Designing a nanobody against an HxlR family transcriptional regulator

The surface this nanobody covers on its target, an HxlR family transcriptional regulator, is mostly helical. One stretch offers a hydrophobic patch of tryptophan and leucines with polar neighbours, while another presents several acidic side chains and a histidine.

Target sequence: MTRLRAQDTNVCGVTAAIAVIDGKWKTSLLWLLESGPHRPGELRRRLPGISEKVLTQALREMEADGLVDREVHDVVPPKTVYSLTAHGRELSELLGPLSDWGHRRLDRLTEAAAAS

Starting nanobody: QVQLVESGGGLVQAGGSLKVSCAASGRTLEYYNVAWFRQAPGKEREFVSGIDMFGITYYADSVKGRFTISRDNTKNTVSLQMDSLKPEDTAVYYCAARHGGGRLLRNPNKLNYWGQGTQVTVSS

The two are predicted to dock like this:
Amino acid sequence: MTRLRAQDTNVCGVTAAIAVIDGKWKTSLLWLLESGPHRPGELRRRLPGISEKVLTQALREMEADGLVDREVHDVVPPKTVYSLTAHGRELSELLGPLSDWGHRRLDRLTEAAAAS
Amino acid sequence: QVQLVESGGGLVQAGGSLKVSCAASGRTLEYYNVAWFRQAPGKEREFVSGIDMFGITYYADSVKGRFTISRDNTKNTVSLQMDSLKPEDTAVYYCAARHGGGRLLRNPNKLNYWGQGTQVTVSS
Repeated sequence: MTRLRAQDTNVCGVTAAIAVIDGKWKTSLLWLLESGPHRPGELRRRLPGISEKVLTQALREMEADGLVDREVHDVVPPKTVYSLTAHGRELSELLGPLSDWGHRRLDRLTEAAAAS
Repeated sequence: QVQLVESGGGLVQAGGSLKVSCAASGRTLEYYNVAWFRQAPGKEREFVSGIDMFGITYYADSVKGRFTISRDNTKNTVSLQMDSLKPEDTAVYYCAARHGGGRLLRNPNKLNYWGQGTQVTVSS
């Protein structure tokens, strides 16, 4: 899913929403960040299988989309902390009902496979 | 549809320990956030502890340091180890679950699936 740009605002609202949760990790990052601010290392440890490069790219895209804030604390050593914005929290909450629908879909697929 | 069944309740002396477990069937708990609530007679259900799908844990102040929540996705269970039990811990303990992020685990009205409960009684 290609990220939307400012010149692409003449699209359906669902298309705009789907564009910001592309890839395998952004919904998990939204939900993980509901627990509060996290450093990148903790995010990586809590998401087994994500590489540092993929995590960094996902977080940059989410920051550019206004879903997360990045804060660099001026301490020694410097520490970077990510947290949800109000916009990101709103989207995170809307994903709950969508996940419920997705789980019912998985039930249908399992039943169809068993019947074949 | 996930079905939750608690086990491990019983009678124990003050200062003792119990472990209650929440087993799920119908679907893996791997993608669920799970919370324990308790309800004493004549009182509202109150949040005890929770664990989100990423393993982040939450505790009510009254149980922090005494209770430990854990999950075992291979056994499809969430457990609550309760140490240093007090008579005030006496209640029916319920497990409950929801999809999404863990922020709403403290609100019983936001949990979609509930077990039948297990009684914990702490005698003086």

All structures and binding outcomes here are computed predictions, and none comes from a laboratory measurement.

At the start, the binder's CDR2 loop lies against target W31 and L32, CDR1 reaches target H103 and D107, and CDR3 spans from target E34 to H103. Numbering runs sequentially along each chain, with no antibody scheme. Residues belong to the binder unless marked as the target's. Each variant is built on the working design, the best so far, and replaces it only if predicted binding improves.

1. What happens with E to S at position 30 and H to S at position 99? E30 has no lasting contact, while H99 rests against target S99, D100 and H103, hydrogen bonding to the last. Result: Predicted binding is improved, and both substitutions are kept. Binder S99 hydrogen bonds to target D100, and Y32 now packs against target H103 and hydrogen bonds to it. The smaller side chain may make room for Y32, though the two substitutions are not tested separately.

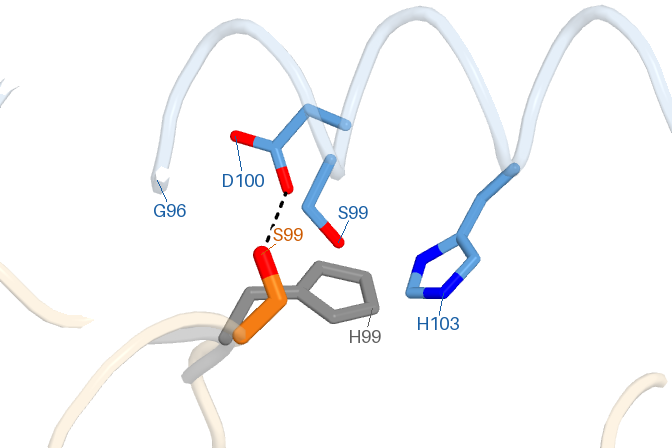
H to S at position 99 near target G96, S99, D100 and H103, with the old side chain gray, the new one orange and target residues blue. In every panel, a dashed line is a polar contact in that particular model; the text counts only contacts that most of the models share.

2. How about R to Q at position 27 with M to W at position 53? R27 lies against target H103 and forms a salt bridge with target D107, and M53 touches target W31. Result: Predicted binding is greatly reduced. Q27 only grazes the arginine's partners. W53 still meets target W31, but G55 loses its backbone hydrogen bond to target R46. Losing the charge pair and crowding CDR2 may outweigh gains elsewhere, including a salt bridge from K110 to target E93.

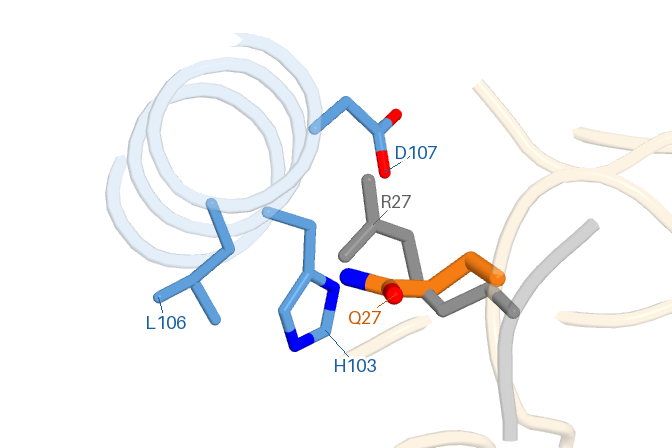
R to Q at position 27 beside target H103, L106 and D107.

3. What follows from F to E at position 54, G to W at 55, G to I at 100 and G to Y at 101? F54 nestles among target S28, W31, L32 and L47, and both it and G55 make backbone hydrogen bonds to target R46. G100 brushes target W31 and G96, and G101 brushes target W31 and E34. Result: Predicted binding is sharply reduced, and the binder cannot be placed reliably. A carboxylate in a hydrophobic patch is a plausible cause, as is bulk replacing three glycines.

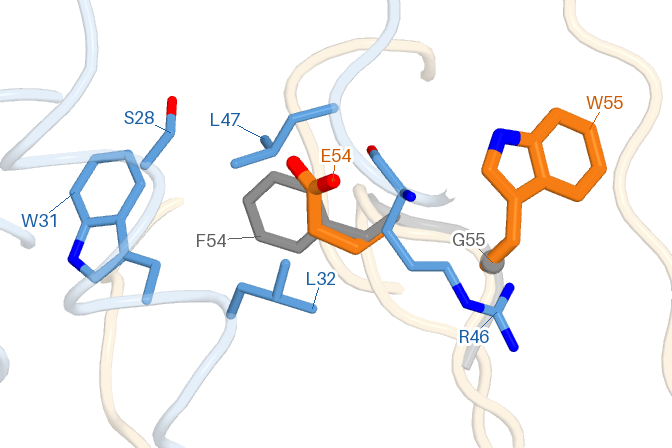
F to E at position 54 and G to W at 55, overlaid on the earlier pose with target S28, W31, L32, R46 and L47.

4. What do M to P at position 53 and Y to F at position 58 do? M53 leans on target W31, and Y58 hardly reaches target S35. Result: This variant has reduced predicted binding. F58 settles against target S35, but P53 holds no steady contact. The loss probably comes from leaving the tryptophan uncovered, or from proline constraining the loop.

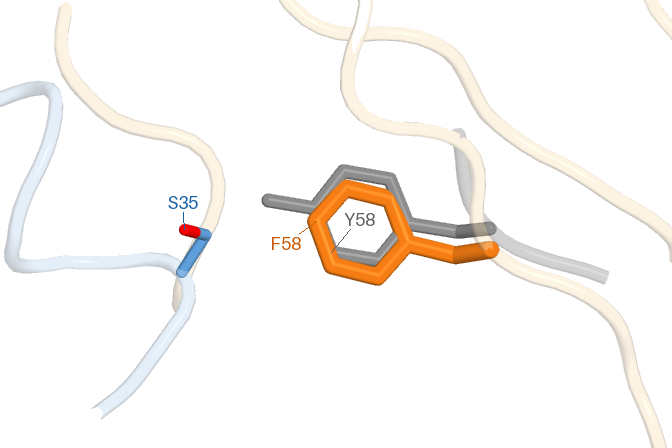
Y to F at position 58 next to target S35.

5. What if Y to F at position 58 comes with Y to H at 32, G to Y at 101 and N to K at 112? Y32 packs and hydrogen bonds at target H103. The others touch lightly: Y58 at target S35, G101 at target W31 and E34, and N112 at target D100. Result: Predicted binding is much reduced. No trustworthy pose emerges, so contacts cannot say why, though losing Y32 and enlarging position 101 are both suspects.

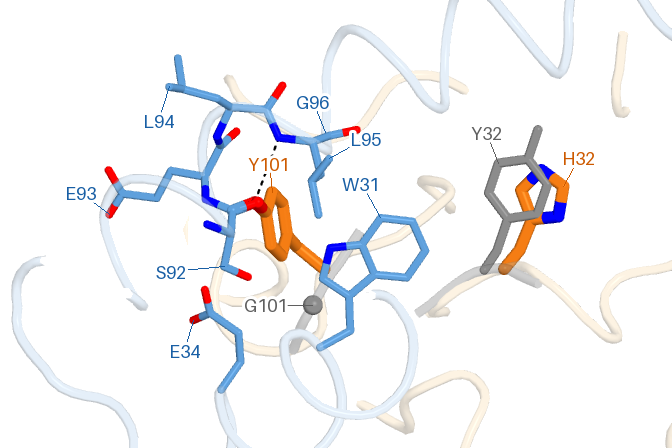
G to Y at position 101 and Y to H at 32, with target W31, E34 and S92 through G96.

6. How does CDR3 respond to G to P at position 101 and R to Y at position 103? G101 skims target W31 and E34. R103 makes a backbone hydrogen bond to target E34 and a salt bridge with target E93, while lying against the like-charged target R89. Result: Predicted binding is strongly reduced. P101 packs against target W31 and E34, and Y103 against target E34 and E93. Gone are the salt bridge, the backbone bonds from positions 102 and 103 to target E34, and the contact of I56 with target L32. Packing seems a poor exchange for those polar links.

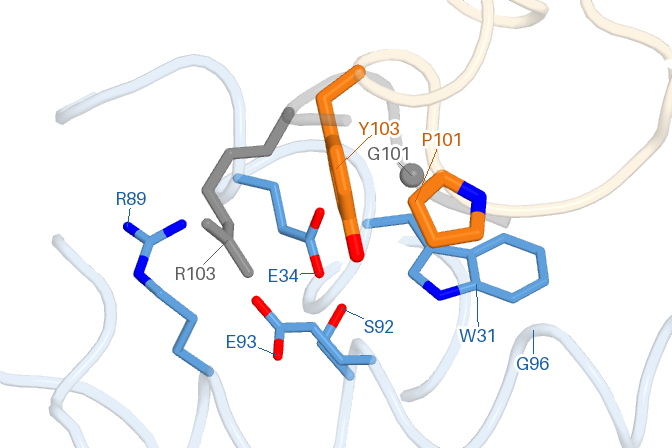
R to Y at position 103 and G to P at 101, near target W31, E34, R89 and E93.

7. What comes of pairing Y to F at position 58 with N to D at position 112? Y58 is in marginal contact with target S35, as N112 is with target D100. Result: The pair greatly reduces predicted binding. F58 meets target S35, but D112 puts a negative charge near target D100, and G102 and R103 lose their backbone bonds to target E34. Repulsion between the aspartates may displace CDR3.

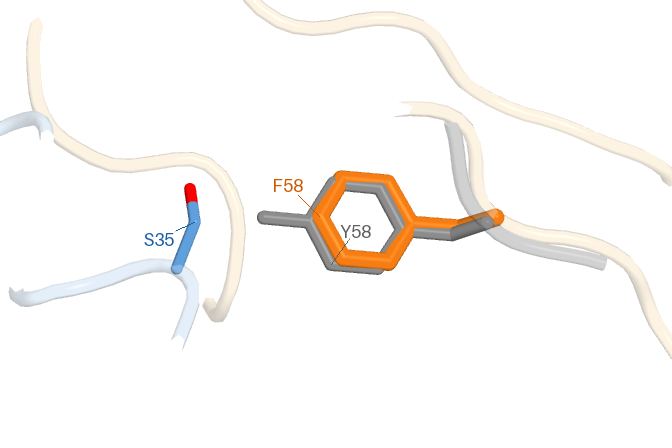
Y to F at position 58, shown with target S35.

8. Do N to S at position 33 and L to Y at position 104 matter, when neither original residue touches the target steadily? Result: Predicted binding is improved, and this becomes the working design. S33 stays out of contact, while Y104 lies against target E93. Target E34 gains a salt bridge from R98 and a backbone bond from G101, and Y113 hydrogen bonds to target D100. This wider network appears to outweigh two losses: I56 leaves target L32, and R103 gives up its salt bridge to target E93.

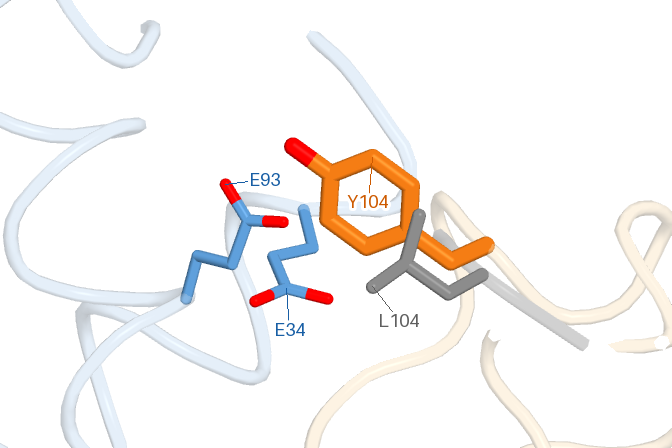
L to Y at position 104 with target E34 and E93.

9. What about L to I at position 29 and G to A at position 102? L29 has no regular partner, and G102 makes a backbone hydrogen bond to target E34. Result: Predicted binding is essentially unchanged, so neither is kept. I29 also lacks a partner. A102 retains the bond and touches target S35, but I56 loses its own contact there, perhaps an even trade.

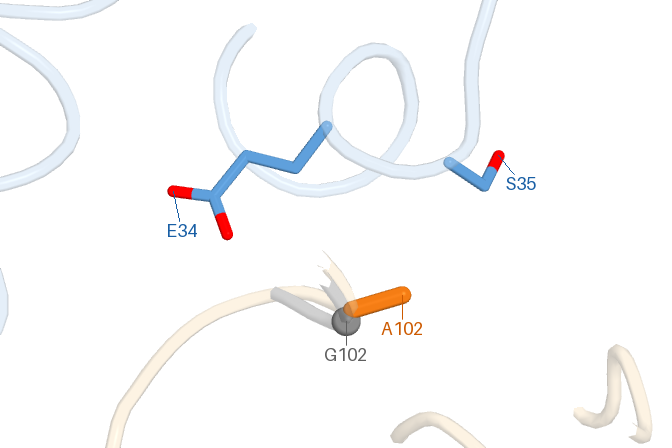
G to A at position 102 beside target E34 and S35.

10. Where do S to W at position 99 and Y to K at position 104 lead? Binder S99 sits on target G96 and hydrogen bonds to target D100, and Y104 covers target E93. Result: Predicted binding is reduced by a wide margin. W99 contacts target W31, G96, S99 and H103, but the binder shifts, K104 finds no stable partner, and G101 and R103 lose their backbone bonds to target E34. The large indole may pry the loop out of position.

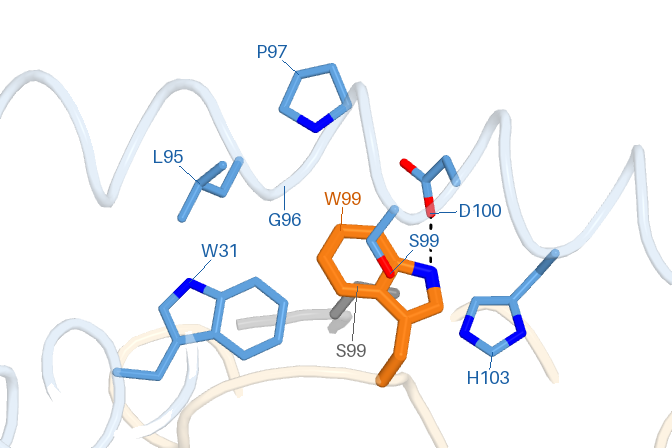
S to W at position 99 among target W31, G96, S99, D100 and H103.

11. And S to N at position 99 with G to K at position 101? The serine contacts target G96 and D100, and the glycine's backbone bonds to target E34. Result: Predicted binding is greatly reduced. N99 hydrogen bonds to target S99 and touches target H103, while K101 reaches target W31 and S92 and pairs with target E34. The pose moves, R103 leaves target E34, and R98 switches to target D100. The new contacts seem to come at the expense of the loop's earlier fit.

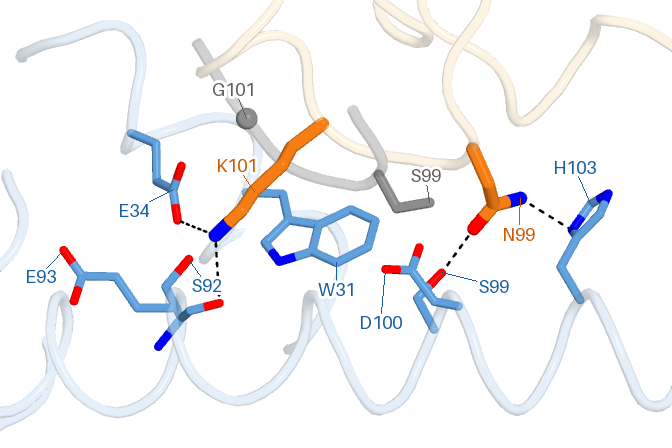
G to K at position 101 and S to N at 99, with target W31, E34, S92, S99 and H103.

12. What is the effect of F to S at position 54 and Y to N at position 104? The F54 ring contacts target S28, W31, L32 and L47, and the Y104 ring contacts target E93. Result: Predicted binding is severely reduced, with no dependable placement of the binder. Small polar side chains presumably cannot fill the space of these rings, although each one's share is unknown.

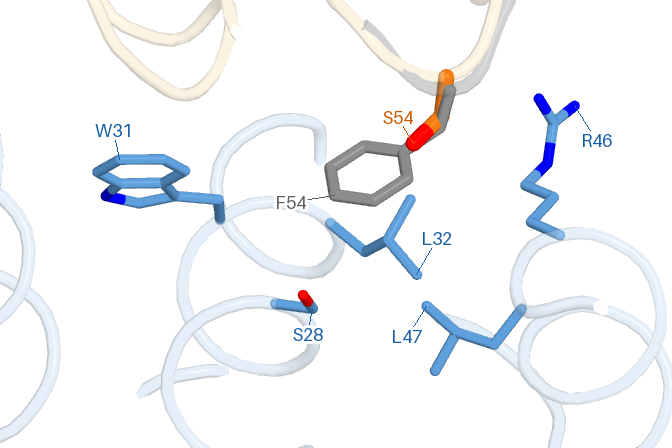
F to S at position 54 amid target S28, W31, L32, R46 and L47.

13. How do M to L at position 53, Y to F at 58, G to A at 102 and K to R at 110 fare together? M53 rests on target W31, Y58 grazes target S35, the G102 backbone bonds to target E34, and K110 pairs with target E93. Result: They improve predicted binding, and all four enter the working design. L53, A102 and R110 preserve the earlier interactions, while F58 and A102 both pack against target S35. Modest extra packing around an intact polar network is a likely reason, but no single substitution can take the credit.

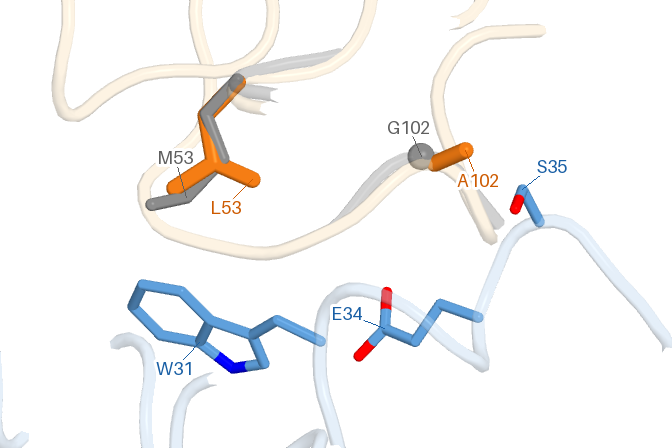
G to A at position 102 and M to L at 53, near target W31, E34 and S35.

14. What happens with Y to I at position 32, L to I at 53, F to W at 54 and S to L at 99? Y32 bonds to target H103, L53 touches target W31, F54 fills the hydrophobic patch, and binder S99 bonds to target D100. Result: Predicted binding is heavily reduced, and the pose becomes uncertain. Two hydrogen-bonding hydroxyls are removed, and the reshaped CDR2 side chains may fit poorly despite remaining hydrophobic.

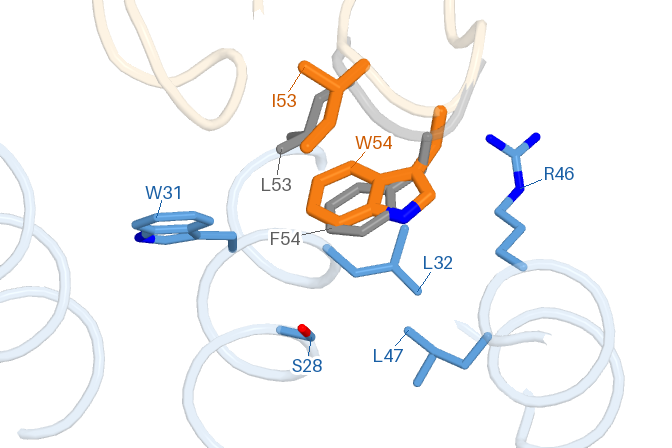
F to W at position 54 and L to I at 53, with target S28, W31, L32, R46 and L47.

15. What do two new acids do, G to D at position 26 and Y to D at position 113? G26 just reaches target D107, and Y113 hydrogen bonds to target D100. Result: Predicted binding is about the same, and the working design stands. Neither aspartate holds a contact, which suggests that the Y113 bond is dispensable and that these charges can stay clear of the target's acids.

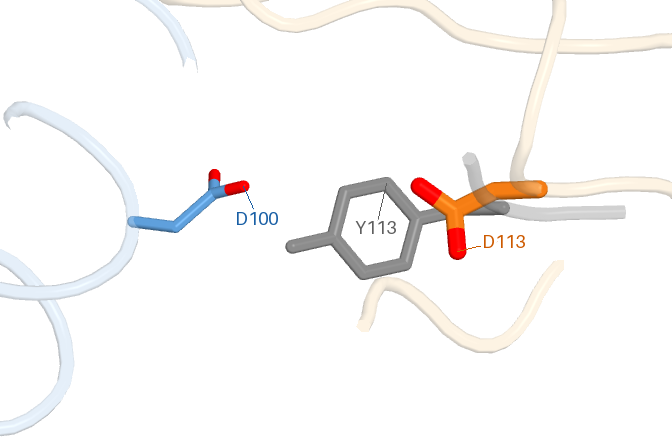
Y to D at position 113, shown with target D100.

16. How about I to Q at position 56 and R to N at position 98? I56 packs against target S35 and R46, and R98 forms a salt bridge with target E34. Result: Predicted binding is reduced. Q56 hydrogen bonds to target S35, H38 and the L32 backbone, but N98 has no steady partner. Although R103 now pairs with target E34, A102 loses its bond there, as does Y113 with target D100. Either a loosened CDR3 or the more polar position 56 could be responsible.

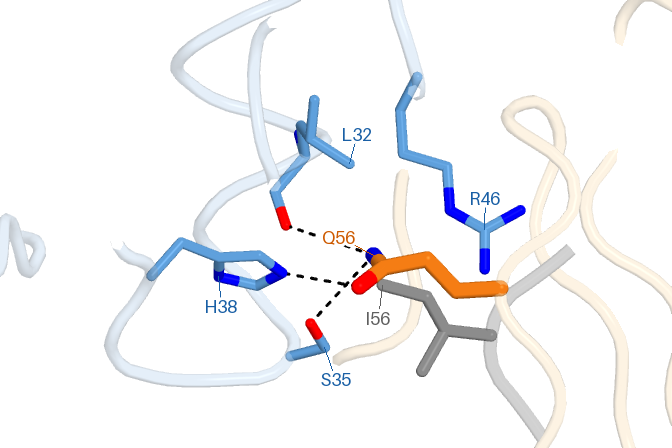
I to Q at position 56 near target L32, S35, H38 and R46.

17. What follows from L to T at position 53 and F to K at position 58? L53 lies on target W31 and F58 on target S35. Result: This variant shows greatly reduced predicted binding. T53 loses its hold on the tryptophan, and K58 scarcely meets the serine. The bonds from A102 to target E34 and from Y113 to target D100 also disappear, so hydrophobic packing in CDR2 may help to seat CDR3.

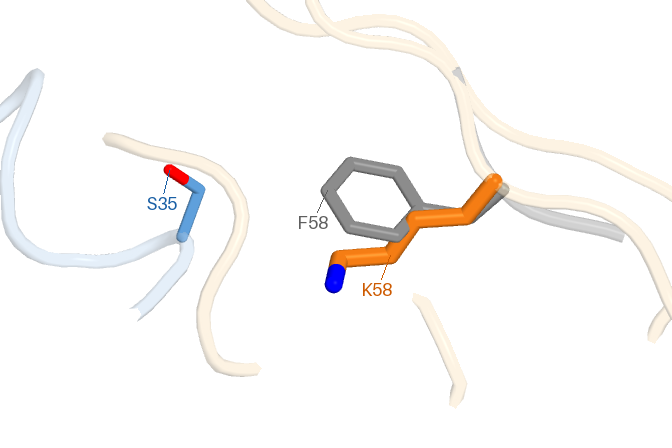
F to K at position 58 beside target S35.

18. What if I to Q at position 56 accompanies Y to L at position 31? I56 contacts target S35 and R46, while Y31 only brushes target H103. Result: Predicted binding is reduced, even though L31 packs against target H103 and Q56 hydrogen bonds to target S35 and H38. The contacts do not explain the drop. Since both variants with Q56 fall back, its bonds may not repay the cost of stripping water from the amide.

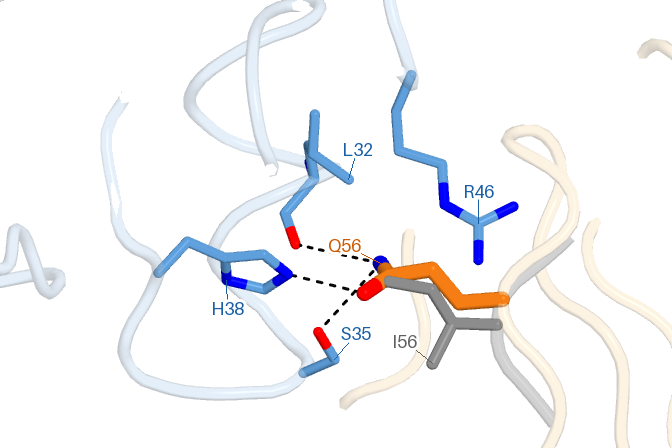
I to Q at position 56 with target L32, S35, H38 and R46.

The best design is variant 13, with a confidently modelled interface and predicted binding greatly improved over the start. It carries S30 and S99 from variant 1, S33 and Y104 from variant 8, and its own L53, F58, A102 and R110.

Final nanobody: QVQLVESGGGLVQAGGSLKVSCAASGRTLSYYSVAWFRQAPGKEREFVSGIDLFGITFYADSVKGRFTISRDNTKNTVSLQMDSLKPEDTAVYYCAARSGGARYLRNPNRLNYWGQGTQVTVSS

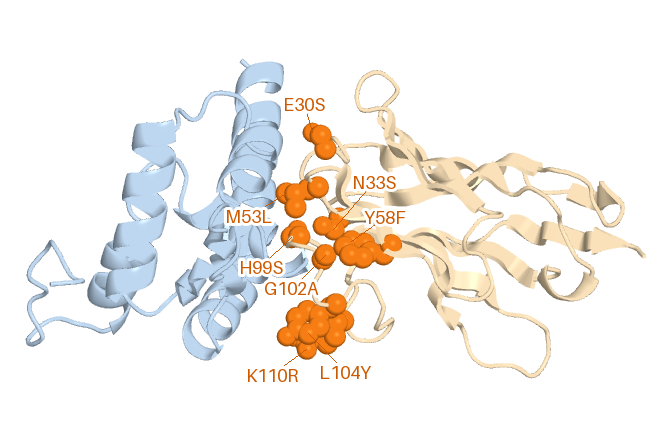
The final complex, with the target pale blue, the binder pale orange and side chains that differ from the start as orange spheres.

What, then, does this target want? In CDR2, the predictions favor hydrophobic side chains: F54 among target S28, W31, L32, R46 and L47, leucine or methionine at 53 against target W31, and I56 and F58 around target S35. In CDR1, they favor Y32 on target H103 and a positive R27 paired with target D107.

In CDR3, they favor a polar network around the target's acids. Target E34 takes a salt bridge from R98 and backbone hydrogen bonds from positions 101 to 103, with glycine at 101 and glycine or alanine at 102. Target E93 is met by R103, Y104 and R110, and target D100 by a small serine at 99.

The predictions argue against polar replacements in the CDR2 patch, larger residues at 99 or 101, and an acid at 112 beside target D100. These are inferences from substitutions made in groups, but one pattern recurs: variants that lose backbone bonds to target E34 have reduced predicted binding, whatever contacts they gain.